# Antibody swaps against a Verrucomicrobiaceae carrier domain

A tryptophan on a short helix, just past a proline-containing loop, is the landmark of this site on a carrier domain-containing protein from Verrucomicrobiaceae. The binder is an antibody Fv. All structures and binding effects here are computed, not measured.

Target: MSSNPNRDPETLRRTLLTLVNEELPRLHGRTPQDWPPVSSDTQLFETGRLDSLSILHLIGAIEDHTGQPVPDWLVSMKYFQSIETITQTFGHEPTHSNA

Starting binder: VH: EVQLQESGPGLVKPSETLSLTCTVSGFSLTSYHVSWVRQPPGKGLEWLGVMLKTGDTSYNSVFKSRLTISKDNSKNQVSLKLSSVTAADTAVYYCARITIKGWTFGYWGQGTLVTVSS VL: DIVLTQSPDSLAVSLGERATINCRASESVTKNGKTYLHWFQQKPGQPPKLLIYRGSNRESGIPDRFSGSGSRTDFTLTISSLQAEDVAVYYCHQTLKLPMTFGGGTKVEIK

Predicted complex (target, then binder):
Amino acid sequence: MSSNPNRDPETLRRTLLTLVNEELPRLHGRTPQDWPPVSSDTQLFETGRLDSLSILHLIGAIEDHTGQPVPDWLVSMKYFQSIETITQTFGHEPTHSNA
Amino acid sequence: EVQLQESGPGLVKPSETLSLTCTVSGFSLTSYHVSWVRQPPGKGLEWLGVMLKTGDTSYNSVFKSRLTISKDNSKNQVSLKLSSVTAADTAVYYCARITIKGWTFGYWGQGTLVTVSS
Amino acid sequence: DIVLTQSPDSLAVSLGERATINCRASESVTKNGKTYLHWFQQKPGQPPKLLIYRGSNRESGIPDRFSGSGSRTDFTLTISSLQAEDVAVYYCHQTLKLPMTFGGGTKVEIK
Repeated sequence: MSSNPNRDPETLRRTLLTLVNEELPRLHGRTPQDWPPVSSDTQLFETGRLDSLSILHLIGAIEDHTGQPVPDWLVSMKYFQSIETITQTFGHEPTHSNA
Repeated sequence: EVQLQESGPGLVKPSETLSLTCTVSGFSLTSYHVSWVRQPPGKGLEWLGVMLKTGDTSYNSVFKSRLTISKDNSKNQVSLKLSSVTAADTAVYYCARITIKGWTFGYWGQGTLVTVSS
Repeated sequence: DIVLTQSPDSLAVSLGERATINCRASESVTKNGKTYLHWFQQKPGQPPKLLIYRGSNRESGIPDRFSGSGSRTDFTLTISSLQAEDVAVYYCHQTLKLPMTFGGGTKVEIK
């Protein structure tokens, strides 16, 4: 058991889904009817879910979960297309795969 | 152990395509990102682009459409193609594995010299 | 593009003396308290070797005489007591924004 934070990609995915489906709508005063839940494959830009403020919350969640900084060049539509894209890019797949 | 090794022809004629392969061992290309960096003789280092573990790429815009980076995960190979080469493309070409501790380069290949000459 | 300017271009230092290498970035490479400036050593005929990552963290296997300091736009690599094996070219490198860029290098020699 490592002392590292939960870096498992599945945990990151769940954290981001909760952020987008529950926390952000609450902060913006939205209801499920005018802010339907997304899946991990939902295209965040095309559905209007990704604005400047939401991106900042997503970055914060990624950094909190991974313990690693996110450089500016990864903060783009290309890498933030969906929760699945973010999870695959930043998820802590076996970081000790040298064994 | 982690190893990266560049290979390809040492001499390429002007206007032709430079083609290099980086063969990796000791890690999986589905778990780590790899960059290409070059160094003209007697000069500094120039970042070319990155192949992310996801298969996505980002390129130094200086090369515009001349540069393609691709990979074959099952062969442990990352490839570089640079089209329409000139003498300015003469350099030692390196592949390097990214460490996410700063998104910098923790492991480098030994490099391969490519000379563009008639 | 973030331009990294190193000074001096070359430096001659007596064995056991301190060597100081500076790197100035054209815009900040520190964001939210996190630094994206790194230092490499390159000996002739060899690939670069990572010495310092994120401004001040020594890579595994790097001797204690190497240290990095600075923030935002101004960074320093210090070799506290120069050894013969430290003769090399030293590069700073930033990874905050694309294209990733390197400084022009500082050649360190024994005087």

H: and L: mark the binder's heavy and light chains, each numbered sequentially; unprefixed residues are the target's. Each mutant is built on and compared with the baseline, the best design so far.

## 1. H:Thr57, L:Tyr36 and L:Leu98

Valine goes in place of H:Thr57, whose backbone hydrogen-bonds to Lys78; histidine in place of L:Tyr36, which covers Pro69, Val70 and Pro71; and tyrosine in place of L:Leu98, which touches Trp73. Predicted affinity is compromised. The mutant has no reliable docked structure, and no single swap can be blamed.

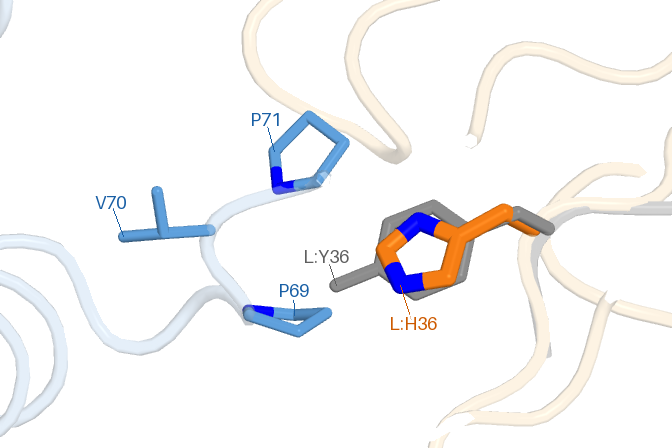
Histidine in place of L:Tyr36 near Pro69, Val70 and Pro71, with the old side chain gray, the new orange and the target blue. These views use one predicted model apiece and draw its polar contacts as dashes; the discussion ignores those that don't recur across predictions.

## 2. H:Ile100

Arginine goes in place of H:Ile100, which rests against Gln68 from CDR-H3. With this swap, predicted affinity rises. The arginine hydrogen-bonds to His92 and, through its backbone, to Gln68, suggesting that a long donor suits these polar loops. This becomes the baseline.

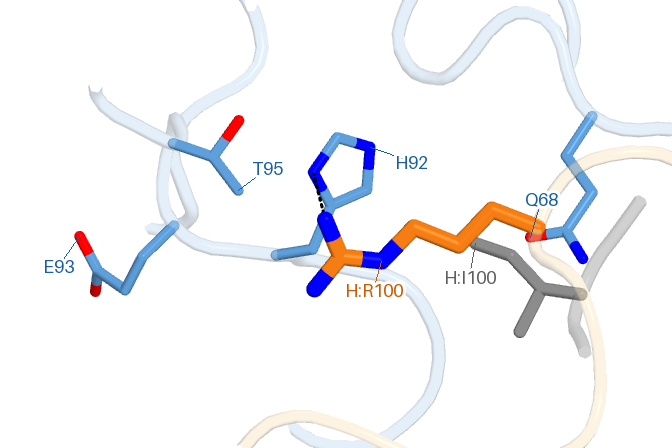
Arginine in place of H:Ile100, with Gln68, His92 and Glu93.

## 3. L:Arg54

Tyrosine goes in place of L:Arg54, a CDR-L2 contact for Pro69. The computed call is unfavorable. Tyrosine keeps Pro69 and hydrogen-bonds to Gln68, but H:Arg100 loses its own bond to Gln68, possibly a poor trade.

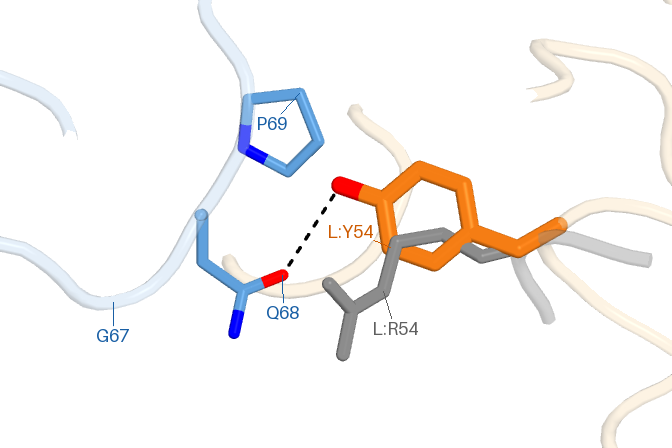
Tyrosine in place of L:Arg54, with Gly67, Gln68 and Pro69.

## 4. H:Lys53, H:Thr54 and L:Lys34

Isoleucine goes in place of H:Lys53, which hydrogen-bonds to the Gly91 backbone; leucine in place of H:Thr54, which touches Gln88; and arginine in place of L:Lys34, salt-bridged to Glu63. Against the baseline, the mutant is predicted to bind tighter.

The pose shifts. H:Ile53 meets Tyr79, Gln88 and Thr89, H:Leu54 lies against Lys78 and Tyr79, and L:Arg34 keeps the salt bridge. H:Leu52 gains Trp73 and H:Asp56 pairs with Lys78, while H:Thr57, H:Ser58 and H:Arg100 lose hydrogen bonds. Nonpolar packing around Tyr79 plausibly helps, though the credit cannot be divided. All three swaps carry forward.

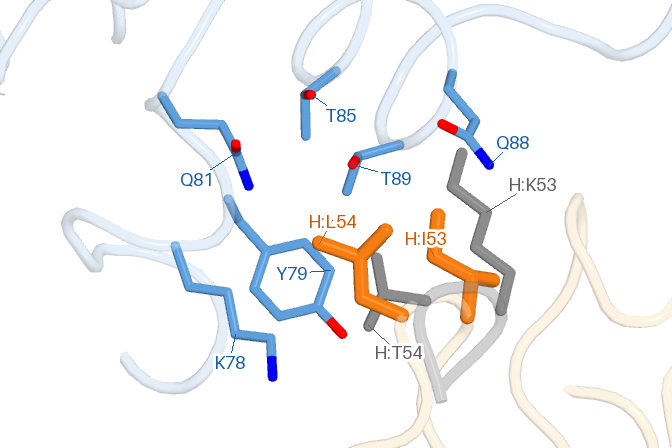
Isoleucine and leucine in place of H:Lys53 and H:Thr54 near Lys78, Tyr79, Gln88 and Thr89, with the old binder laid onto the new pose.

## 5. H:Lys101

Leucine goes in place of H:Lys101, which grazes Gln68. Modelled affinity is compromised. Leucine touches Gln68 and His96, but neighboring H:Arg100 loses Phe90, which may outweigh the added contact.

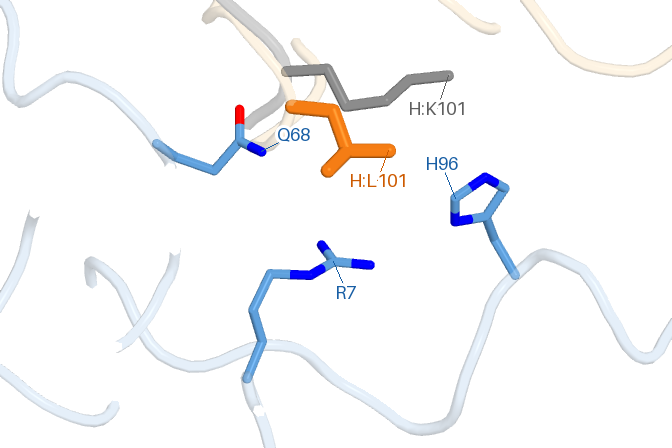
Leucine in place of H:Lys101, with Arg7, Gln68 and His96.

## 6. H:Leu54, L:Leu96 and L:Met100

Arginine goes in place of H:Leu54, beside Lys78 and Tyr79; aspartate in place of L:Leu96, which brushes Asp72 and Trp73; and isoleucine in place of L:Met100, against Trp73. Predicted affinity falls sharply, and no dependable pose emerges. Like charges could repel at Lys78 and Asp72, but the swaps are not tested separately.

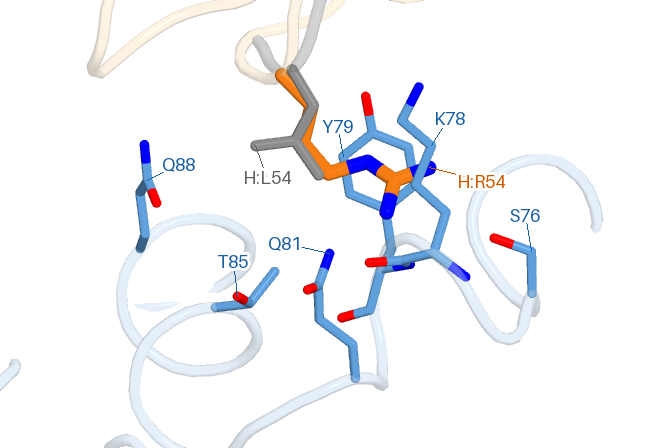
Arginine in place of H:Leu54 near Lys78 and Tyr79, with the mutant laid onto the earlier pose.

## 7. H:Ser31

Tyrosine goes in place of H:Ser31, which hydrogen-bonds to Glu93 from CDR-H1. The computed verdict is favorable. The ring spans Gln88, Glu93 and Pro94, and this broader contact probably repays the lost bond. This is the new baseline.

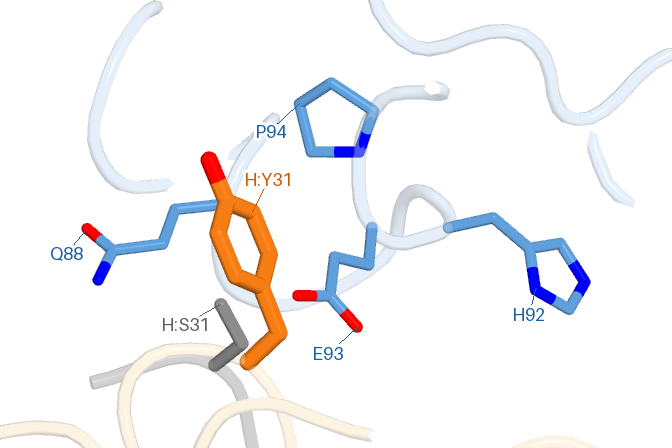
Tyrosine in place of H:Ser31, with Gln88, His92, Glu93 and Pro94.

## 8. L:Tyr36

Proline goes in place of L:Tyr36, which lies against Pro69 and Pro71 and hydrogen-bonds to the Val70 backbone. This mutant is expected to bind more weakly than the baseline. Proline makes no lasting contact, probably for lack of reach, and L:Lys31 and H:Arg100 also lose contacts.

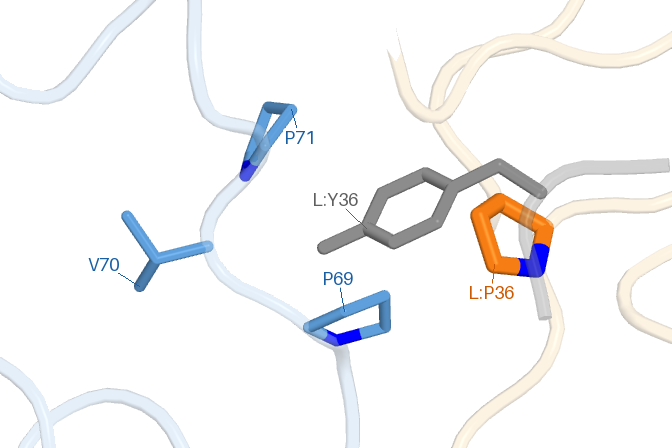
Proline in place of L:Tyr36, with Pro69, Val70 and Pro71.

## 9. H:Tyr31

Valine goes in place of H:Tyr31, which covers Gln88, Glu93 and Pro94. Predicted affinity is compromised. Valine touches only His92, and H:Arg100 loses Gly91. Like serine, valine seems too small to span this surface.

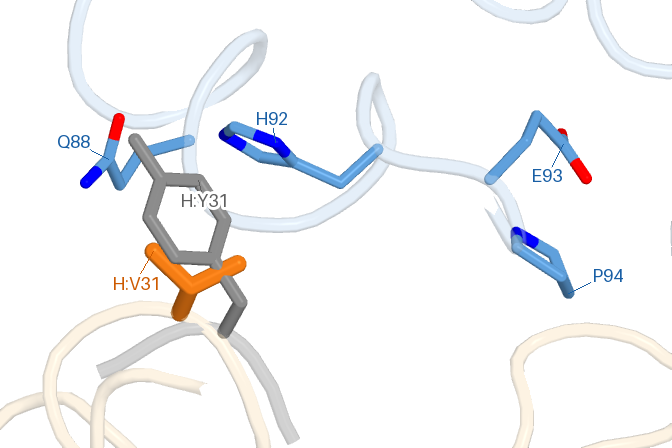
Valine in place of H:Tyr31, with Gln88, His92, Glu93 and Pro94.

## 10. L:Tyr36

Tryptophan goes in place of L:Tyr36, the ring over Pro69 and Pro71. Modelled affinity holds, and the baseline stays. Tryptophan covers both prolines and Val70 without the hydrogen bond, suggesting that a large aromatic face matters more than the hydroxyl.

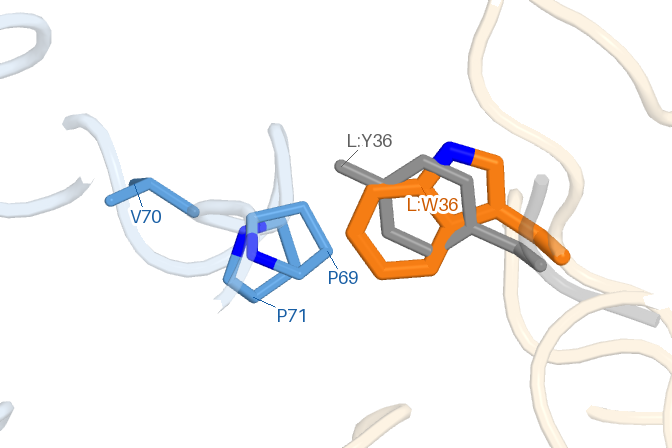
Tryptophan in place of L:Tyr36, with Pro69, Val70 and Pro71.

## 11. H:Ile98

Valine goes in place of H:Ile98, which only skims Trp73. The computed call is neutral, so isoleucine stays. Valine has no persistent target contact, but there was apparently little to lose.

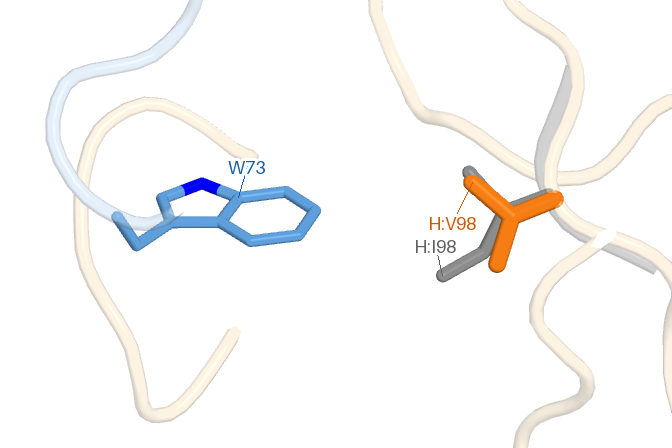
Valine in place of H:Ile98, with Trp73.

## 12. L:Lys31

Arginine goes in place of L:Lys31, salt-bridged to Asp72 from CDR-L1. Mutant and baseline are predicted to bind about equally, so lysine stays. Arginine keeps the bridge and adds a hydrogen bond to the Val70 backbone; either positive side chain seems sufficient.

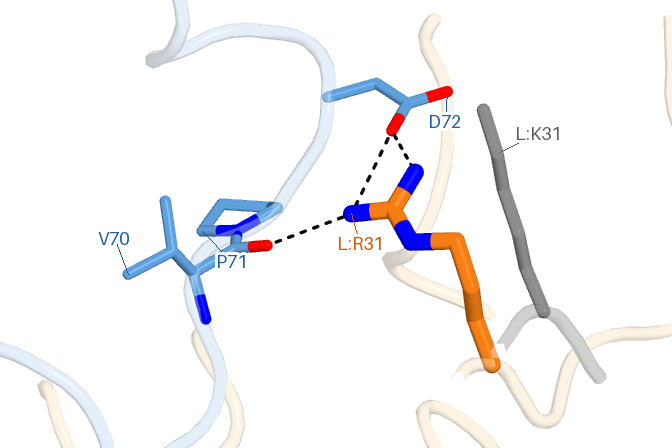
Arginine in place of L:Lys31, with Val70, Pro71 and Asp72.

## 13. H:Trp103

Tyrosine goes in place of H:Trp103, which nestles among Pro71, Trp73, Leu74 and Phe90 and hydrogen-bonds to the Pro69 backbone. Computed affinity is compromised. Tyrosine loses that bond and Phe90, as H:Arg100 also loses Phe90. The indole's size and NH donor probably both suit this pocket.

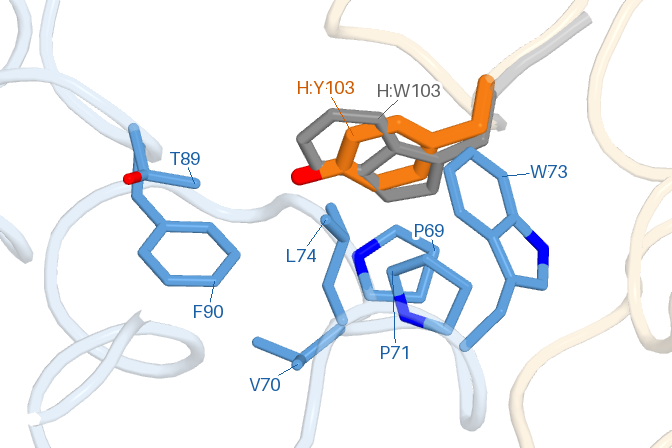
Tyrosine in place of H:Trp103, with Pro69, Pro71, Trp73, Leu74 and Phe90.

## 14. L:Arg34

Histidine goes in place of L:Arg34, which touches Pro69 and forms a salt bridge with Glu63. Predicted affinity holds, and arginine stays. Histidine keeps Pro69 and hydrogen-bonds to Glu63, so a full charge appears optional.

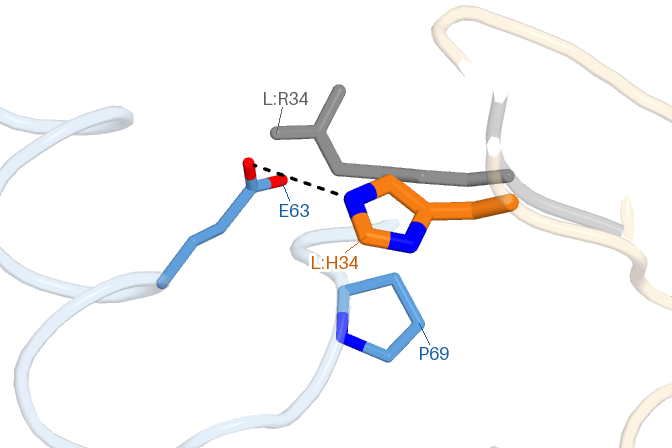
Histidine in place of L:Arg34, with Glu63 and Pro69.

## 15. H:Ile53

Lysine, the starting residue, goes in place of H:Ile53, which sits against Tyr79, Gln88 and Thr89. The computed call is strongly unfavorable, and the complex cannot be modelled with confidence. The starting design accommodates lysine, so the shifted pose may leave no room for its charge.

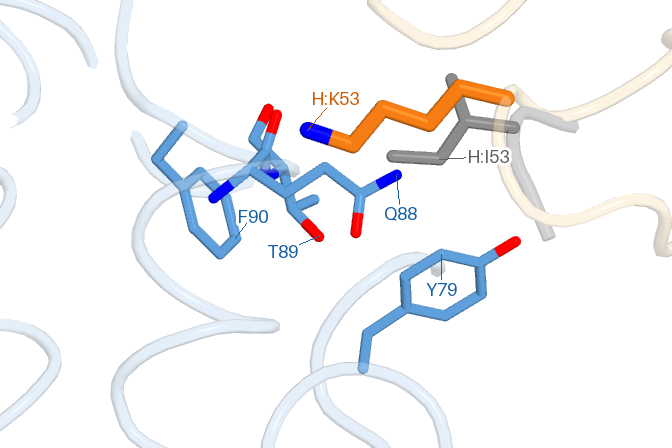
Lysine in place of H:Ile53 near Tyr79, Gln88, Thr89 and Phe90, with the mutant laid onto the earlier pose.

## 16. H:Leu52

Isoleucine goes in place of H:Leu52, which contacts both Trp73 and Tyr79. The mutant is predicted to bind far more weakly than the baseline. Isoleucine keeps only Tyr79, while H:Ile53 loses Tyr79 and H:Leu54 loses Lys78 and its backbone bond to Tyr79. Branching nearer the backbone probably unsettles CDR-H2.

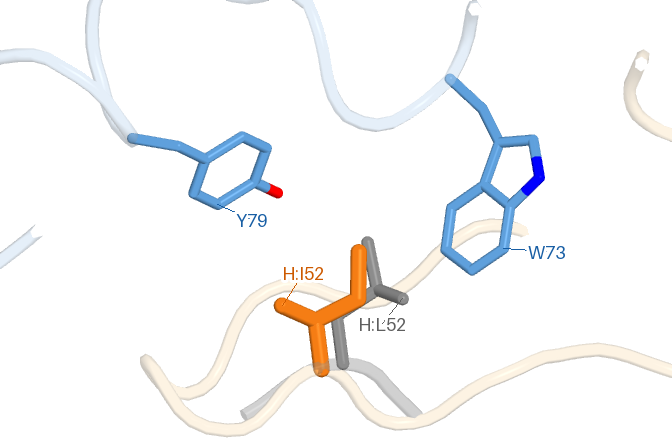
Isoleucine in place of H:Leu52, with Trp73 and Tyr79.

## The best design

Mutant 7 is the best overall, carrying H:Tyr31, H:Ile53, H:Leu54, H:Arg100 and L:Arg34. It is predicted to bind far better than the start, with a confidently modelled interface.

Final binder: VH: EVQLQESGPGLVKPSETLSLTCTVSGFSLTYYHVSWVRQPPGKGLEWLGVMLILGDTSYNSVFKSRLTISKDNSKNQVSLKLSSVTAADTAVYYCARITRKGWTFGYWGQGTLVTVSS VL: DIVLTQSPDSLAVSLGERATINCRASESVTKNGRTYLHWFQQKPGQPPKLLIYRGSNRESGIPDRFSGSGSRTDFTLTISSLQAEDVAVYYCHQTLKLPMTFGGGTKVEIK

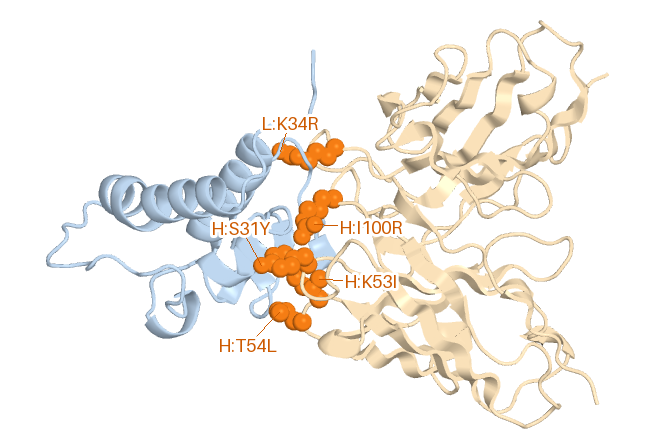
The whole final complex, with the target pale blue, the binder pale orange and side chains changed from the start as orange spheres.

## What this target wants

The predictions favor a nonpolar core around Trp73 and Tyr79: tryptophan at H:103, leucine at H:52 and isoleucine at H:53, supported by H:Leu54, L:Leu98 and L:Met100. They also favor large aromatics at H:31, over Gln88, Glu93 and Pro94, and at L:36, over Pro69 and Pro71.

Around the core, they favor arginine at H:100, which in the final model hydrogen-bonds to the backbone from Gln88 to Gly91. Asp72 accepts lysine or arginine at L:31, and Glu63 accepts arginine or histidine at L:34.

They disfavor shrinking those aromatics, isoleucine at H:52 and, in this pose, lysine at H:53. Leucine at H:101 and tyrosine at L:54 are also best avoided: each adds a contact but costs H:Arg100 one of its own, and predicted binding weakens.